How does a nanobody grip a surface crowded with acidic and small polar side chains? The site in question, on a carrier domain-containing protein from Actinomycetes, spreads such residues over helices and loops, among an arginine, a tryptophan and a few aliphatic groups. A binder must make up for the water it displaces from them.

Target sequence: MNATLDELCSILMELGARQDELTPGSRLRSGLGLDSTETAQLELEIEERLHTQVDLWDRHDYSLAELAELVDGEAETEDRDEHRATGGGTR

Starting nanobody: DVQLVESGGGLVQPGGSLRLSCAASGFTSRIDFMGWFRQAPGKEREFIGGIDVGDGRTYYAVSVKGRFTISRDNSKNTLYLQMNSLRPEDTAVYYCAAFVPSSYTRQEFTAYWGQGTLVTVSS

The predicted pose of the binder on its target:
């Protein structure tokens, strides 16, 4: 079980994804059909709920598993320095 | 030809205000979303907020919420960023971006970027 993956699924269901569409291999654009507004919402919710800034605007069509790894990798870096002292909203 | 041109950047004291404009021209396809990004020296580009062109909803990063306001003039195809209560940490090159569906056969989008306008917040 991956807590980051669970939270990502929760965010995506709030954006309108059905639970049966949400697997670790599901792709944000080609599988779930996220448009640019939904991509913006996802990025902002990740910052707000998971306290991590990720860049979803490159050309890579992330799977949920890949996105969870990206978030975990960024969270480890931020957690080292400032996340605990100031809460969300790294620089 | 597709073009995004930012303007309104400059030097301002902490606590001050600036209004940035982004004039979009040459788009033959529908723009779905327009956004403001910023990049400080040595840092990754940060998404700070944007507007859904279809329904007019605006979205803001936590770092600017309450201080920055995004609006758009449909008739002029111009995006605005009103920046209030500016802080030295807001110093960056600010970029406008427009996001256009890239194909009828795929849910992909193409990003178009302006050249950027420098905002310096310094005492």
């Amino acid at each position: 079980m991956n807590a980051t993956l669970d939270e990502l699924c929760s965010i995506l269901m709030e954006l309108g994804a059905r639970q049966d569409e949400l697997t670790p291999g599901s792709r944000l654009r080609s599988g779930l059909g996220l448009d640019s507004t939904e991509t913006a919402q996802l990025e902002l919710e990740i910052e707000e709920r998971l306290h991590t800034q990720v860049d979803l605007w490159d050309r890579h069509d992330y799977s949920l598993a890949e996105l969870a790894e990206l978030v975990d990798g960024e969270a480890e870096t931020e957690d080292r320095d400032e996340h605990r002292a100031t809460g969300g909203g790294t620089r | 030809d597709v073009q995004l041109v930012e303007s309104g950047g400059g030097l301002v004291q902490p606590g001050g205000s600036l209004r940035l404009s982004c004039a979009a021209s040459g788009f033959t396809s529908r723009i779905d979303f327009m956004g403001w990004f910023r990049q400080a020296p040595g840092k990754e580009r940060e998404f700070i907020g944007g507007i859904d062109v279809g329904d007019g909803r605006t979205y803001y990063a936590v770092s600017v919420k309450g201080r920055f306001t995004i609006s758009r003039d449909n008739s002029k195809n111009t995006l605005y960023l009103q920046m209030n209560s500016l802080r030295p940490e807001d110093t960056a090159v600010y970029y406008c971006a427009a996001f256009v569906p890239s194909s009828y056969t795929r849910q992909e989008f193409t990003a178009y970027w302006g050249q950027g306008t420098l905002v310096t917040v310094s005492s």

All structures and binding changes here are computed predictions, not measurements. Residues are numbered sequentially along each chain, without an antibody numbering scheme. Each design is built on and compared with the reference, the best design so far.

Binder Asp32, in CDR1, grazes target Ser36 and Thr37, while neighboring Phe33 covers both and Ala40. In CDR3, Phe109 lies against target Arg29, Asp35, Ser36, Thr39 and Trp57. Do D32A, F33L and F109D together improve recognition?

Result: No, predicted recognition worsens greatly, and no reliable pose emerges. Losing two aromatic rings is a plausible cause, though the substitutions cannot be separated.

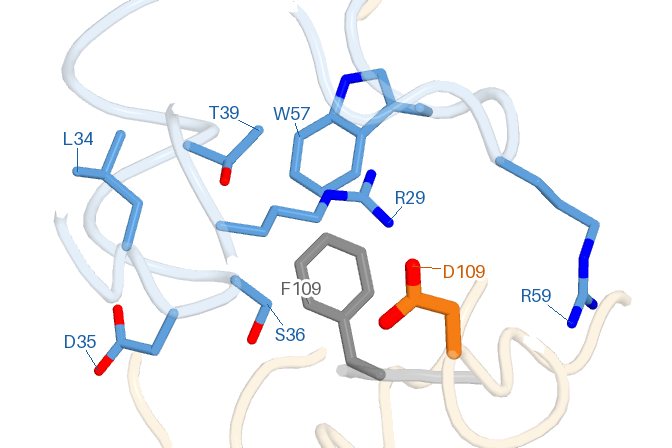
F109D is laid onto the starting pose (old side chain gray, new orange), with target residues including Arg29, Asp35 and Trp57 in blue. Here and below, any dashes link polar atoms that lie close in one sampled model; the text follows the consensus of the predictions, so the two can differ.

Binder Tyr59, in CDR2, rests on target Thr37 and Gln41. Does binding go down after Y59V?

Result: Yes, predicted binding goes down. Valine keeps both contacts and adds target Leu44, but the pose shifts. Target Asp35 gains a salt bridge to binder Arg57 while nearing the like-charged binder Asp52, and CDR3 loses some packing through Phe99 and Phe109. The larger tyrosine may hold a better orientation.

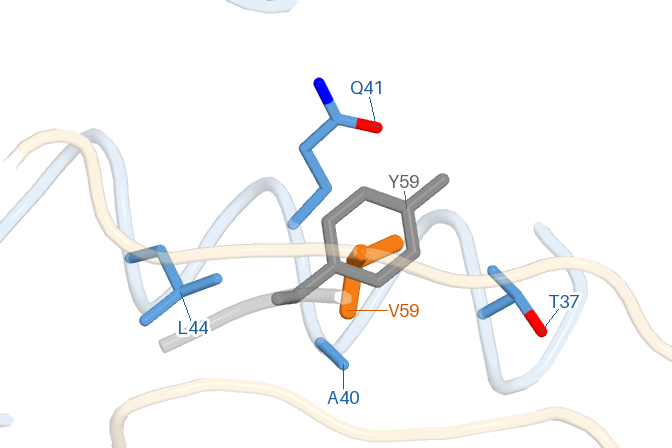
Y59V is shown with target Thr37, Ala40, Gln41 and Leu44.

Binder Arg106, in CDR3, has no lasting contact with the target. What is the call on R106G: keep, cut or indifferent?

Result: Keep; predicted binding improves, and this becomes the reference. Glycine brushes target Arg29 and Ser30, and binder Glu108 now meets target Leu34. Removing a bulky positive side chain near target Arg29 may let the loop settle.

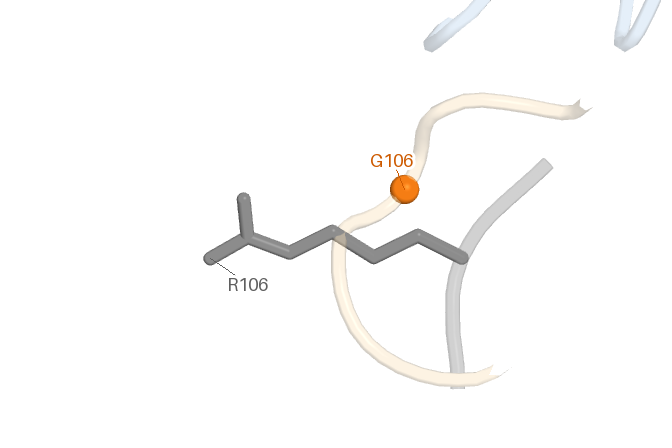
R106G is shown with no target residue close enough to draw.

Binder Asp52, in CDR2, hydrogen-bonds to target Thr37. Does D52S improve recognition?

Result: No; predicted recognition is about the same, and the reference stands. Serine only grazes Thr37, and binder Val62 leaves target Glu48. The hydrogen bond seems to add little, perhaps because water is an equally good partner.

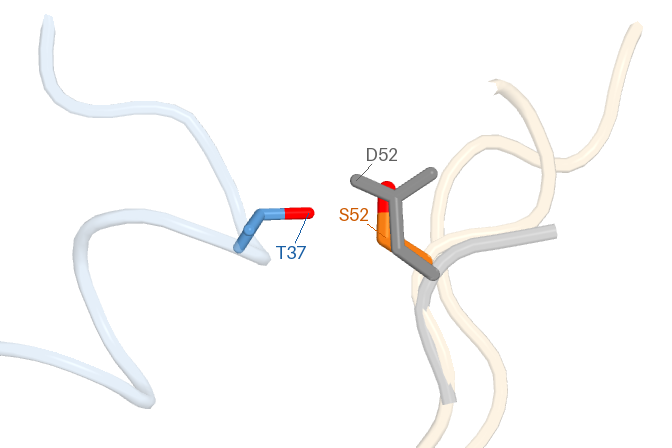
D52S is shown beside target Thr37.

Binder Gly106 lightly touches target Arg29 and Ser30. Does binding fall with G106E?

Result: No, predicted binding stays roughly level, and glycine is retained. Glutamate finds no steady partner, and binder Glu108 loses target Leu34. Since glutamate serves about as well as glycine, the earlier gain probably reflects the removal of arginine more than added flexibility.

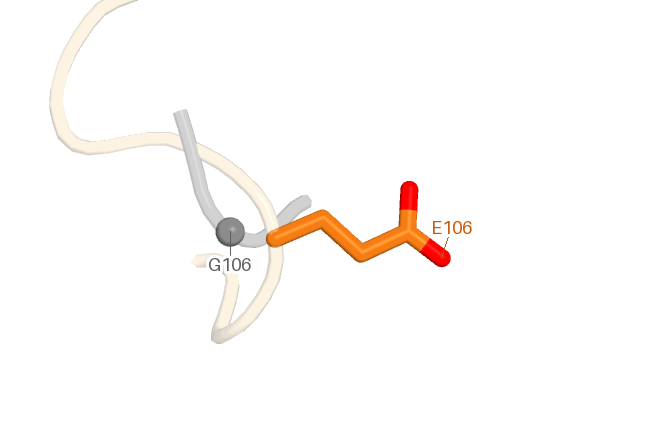
G106E is shown with no target residue within drawing range.

Binder Phe109 spans target Arg29, Asp35, Ser36, Thr39 and Trp57. Is F109Q one to keep, cut or treat with indifference?

Result: Cut; predicted binding worsens. Glutamine hydrogen-bonds to target Ser36 but gives up the ring's packing, and binder Glu108 slips off target Leu34. A polar bond apparently cannot replace such broad contact.

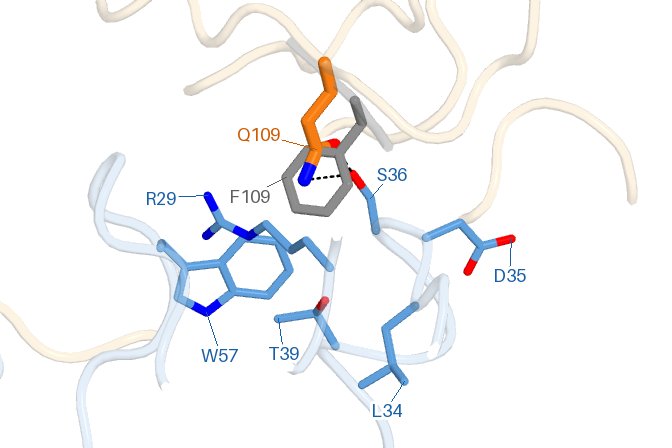
F109Q is shown with target Arg29, Asp35, Ser36 and Trp57.

Binder Asp32 makes only glancing contact with target Ser36. Does D32L improve recognition?

Result: No, predicted recognition worsens. Leucine touches Ser36 just as lightly, so the contacts do not explain the loss.

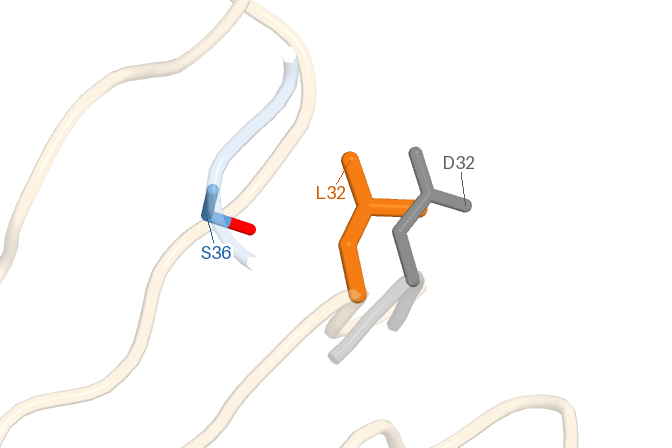
D32L is shown beside target Ser36.

Binder Phe33 covers Ser36, Thr37 and Ala40 on a target helix. Does binding drop after F33D?

Result: Yes, predicted binding drops sharply, and the nanobody cannot be placed with confidence. These small target side chains probably offer a shelf that suits a ring, whereas aspartate covers less and brings a charge that is costly to bury.

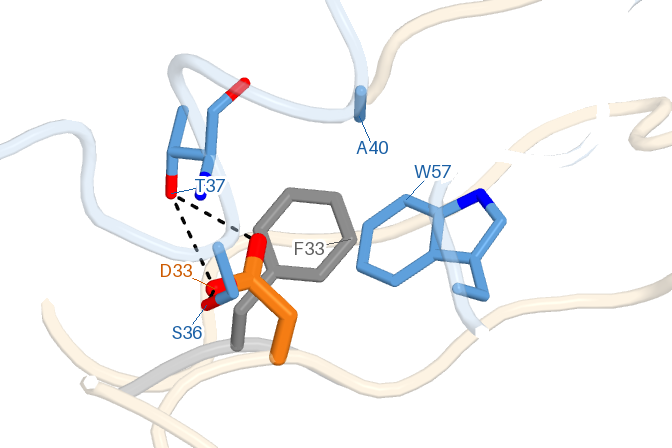
F33D is shown with target Ser36, Thr37, Ala40 and Trp57.

Binder Phe33 and Tyr59 flank target Thr37, while binder Phe109 reaches between target Arg29 and Trp57. What is the call on F33Q, Y59L and F109Y together: keep, cut or indifferent?

Result: Cut; predicted binding is far worse, with no dependable pose. Removing two rings from the helix may be responsible, so tyrosine at position 109 cannot be judged on its own.

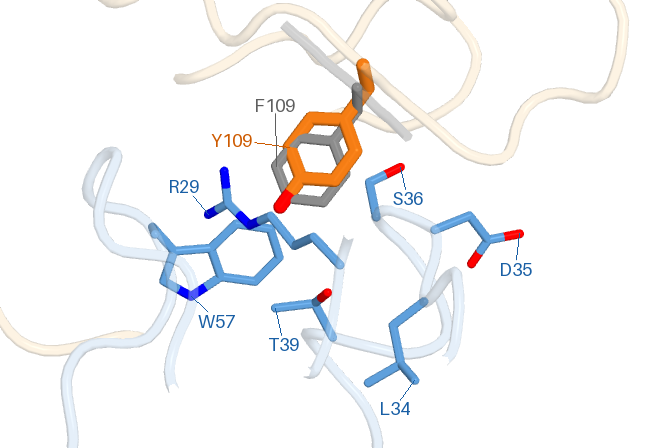
F109Y is laid onto the reference pose near target Arg29, Asp35 and Trp57.

Binder Glu108, in CDR3, lies against Gly33 and Leu34 in a target loop. Does E108P improve recognition?

Result: Yes, predicted recognition improves, making this the reference. Proline keeps both contacts and takes over target Arg29 from binder Phe109. Binder Val62 loses target Glu48, and binder Glu46 no longer sits near the like-charged target Glu47. Proline may stiffen CDR3 in a fitting shape while removing a negative charge facing an acidic protein.

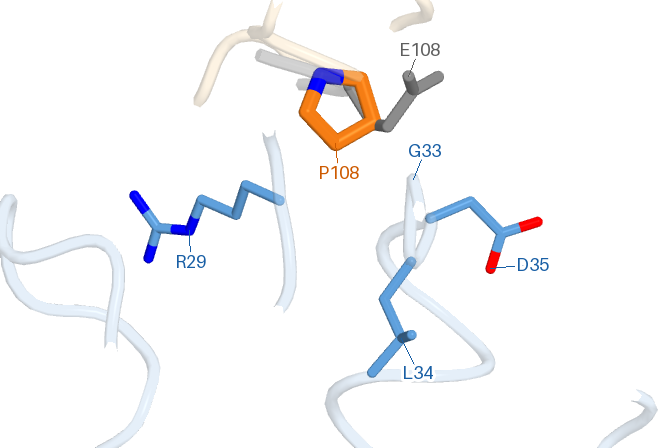
E108P is shown with target Arg29, Gly33, Leu34 and Asp35.

Binder Pro108 nestles against target Arg29, Gly33 and Leu34, while its CDR3 neighbors Ser103 and Thr110 have no steady partners. Does binding decline with S103Y, P108Y and T110Y?

Result: Yes, predicted binding declines. Tyr108 keeps target Arg29 and Gly33 but loses Leu34, and the other new tyrosines make no lasting contact. Although binder Phe109 regains target Arg29, the added rings seem to offer little in exchange for proline's fit.

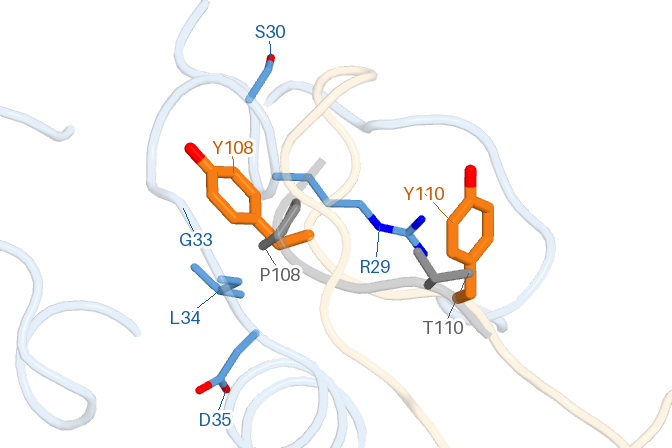
P108Y and T110Y are shown with target Arg29, Gly33 and Leu34.

Binder Phe33 sits on target Ser36, Thr37 and Ala40. In CDR3, Gly106 brushes target Arg29 and Ser30, and Pro108 meets target Arg29, Gly33 and Leu34. How should F33S, G106Y and P108H be called: keep, cut or indifferent?

Result: Cut; predicted binding worsens greatly, and no trustworthy pose remains. The resemblance to F33D points toward the lost CDR1 ring, though either CDR3 substitution could contribute.

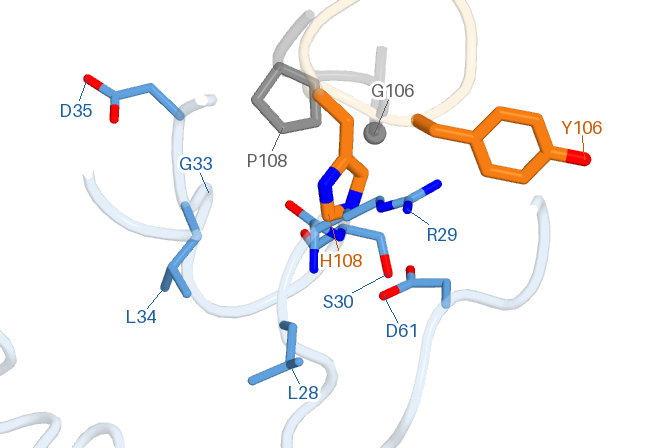
P108H and G106Y are laid onto the reference pose near target Arg29, Ser30, Gly33 and Leu34.

Binder Phe109 now contacts target Asp35, Ser36 and Trp57, while binder Ser29 (CDR1) and Ala111 (CDR3) have no stable contact. Do S29G, F109W and A111T improve recognition?

Result: No, predicted recognition worsens. Tryptophan adds target Arg29 and Thr39, but binder Pro108 comes away from target Gly33 and Leu34. That loss may outweigh the gain, and which substitution causes it is unresolved.

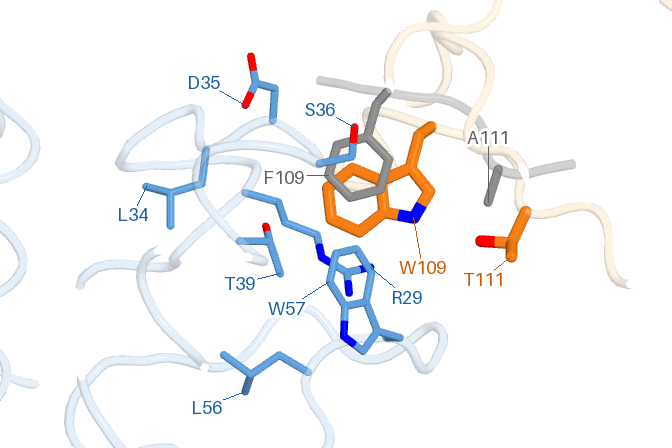
F109W and A111T are shown with target Arg29, Asp35, Thr39 and Trp57.

With binder Phe109 still against target Asp35, Ser36 and Trp57, does binding go down after F109H?

Result: Yes, predicted binding goes down steeply. Histidine merely skims target Arg29 and Ser36, and binder Pro108 loses target Gly33 and Leu34. Binder Phe33 picks up target Trp57, but binder Glu46 again approaches target Glu47. This ring is probably too small and polar for the site.

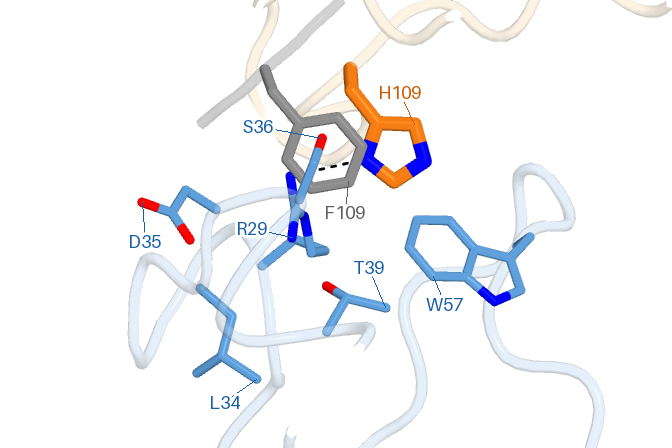
F109H is shown with target Arg29, Asp35, Ser36 and Trp57.

In the reference's CDR3, Ser103 and Gln107 lack steady contacts, and Phe109 meets target Asp35, Ser36 and Trp57. What is the call on S103R, Q107S and F109W: keep, cut or indifferent?

Result: Keep; predicted binding improves, and all three enter the reference. Trp109 retains the old contacts, adds target Arg29 and hydrogen-bonds to the backbone of target Leu34, as a phenylalanine side chain cannot. Binder Ser107 also meets Arg29, while Arg103 has no steady partner. Unlike in the earlier tryptophan design, binder Pro108 keeps its contacts. The larger ring's value may depend on its neighbors, and no single substitution can take the credit.

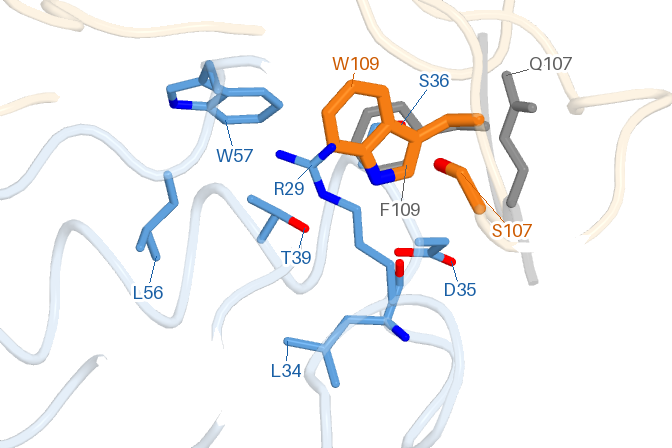
F109W and Q107S are shown with target Arg29, Leu34, Ser36 and Trp57.

Binder Tyr59 rests on target Thr37 and Gln41. In CDR3, Phe99 and Trp109 share target Ser36 and Trp57, with Trp109 also engaging target Arg29, Leu34 and Asp35. Do Y59Q, F99T and W109T improve recognition?

Result: No, predicted recognition is far worse, with no reliable pose. Replacing three rings with smaller polar groups probably strips away too much packing, though their shares are unknown.

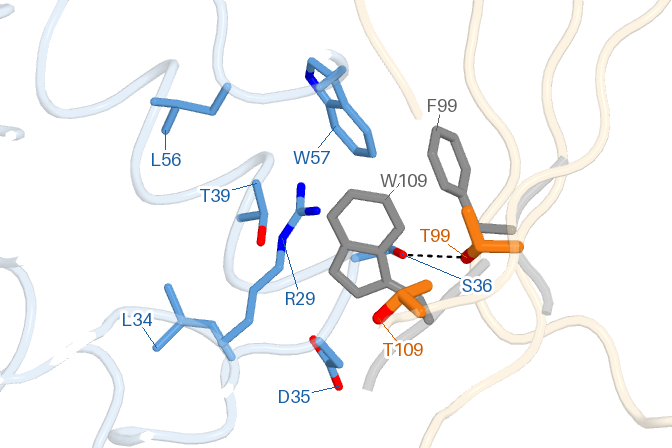
W109T and F99T are laid onto the reference pose near target Arg29, Ser36 and Trp57.

The best design overall carries S103R, R106G, Q107S, E108P and F109W. It is predicted to bind far better than the start, with a confidently modelled interface.

Its sequence: DVQLVESGGGLVQPGGSLRLSCAASGFTSRIDFMGWFRQAPGKEREFIGGIDVGDGRTYYAVSVKGRFTISRDNSKNTLYLQMNSLRPEDTAVYYCAAFVPSRYTGSPWTAYWGQGTLVTVSS

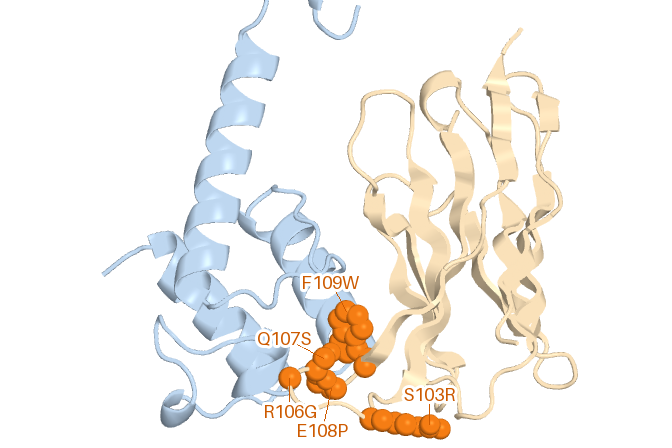
The whole complex shows the target in pale blue and the binder in pale orange, with side chains that differ from the start as orange spheres.

Against this target, the predictions favor broad aromatic coverage: binder Phe33 and Tyr59 on the helix around target Thr37, and phenylalanine or, with suitable neighbors, tryptophan at binder position 109 against target Ser36 and Trp57. Binder Phe99 shares that patch, though it is never varied alone. The framework adds untested support, with binder Phe37 on target Trp57, Phe47 on target Ala40 and Leu44, and Arg45 salt-bridged to target Asp55.

Near target Arg29, Gly33 and Leu34, the predictions favor proline at binder position 108 and glycine or glutamate over arginine at 106. Binder position 52 accepts aspartate or serine. They disfavor leucine at 32, loading CDR3 with tyrosines at the expense of Pro108 and, above all, trading the interface rings for smaller or more polar side chains.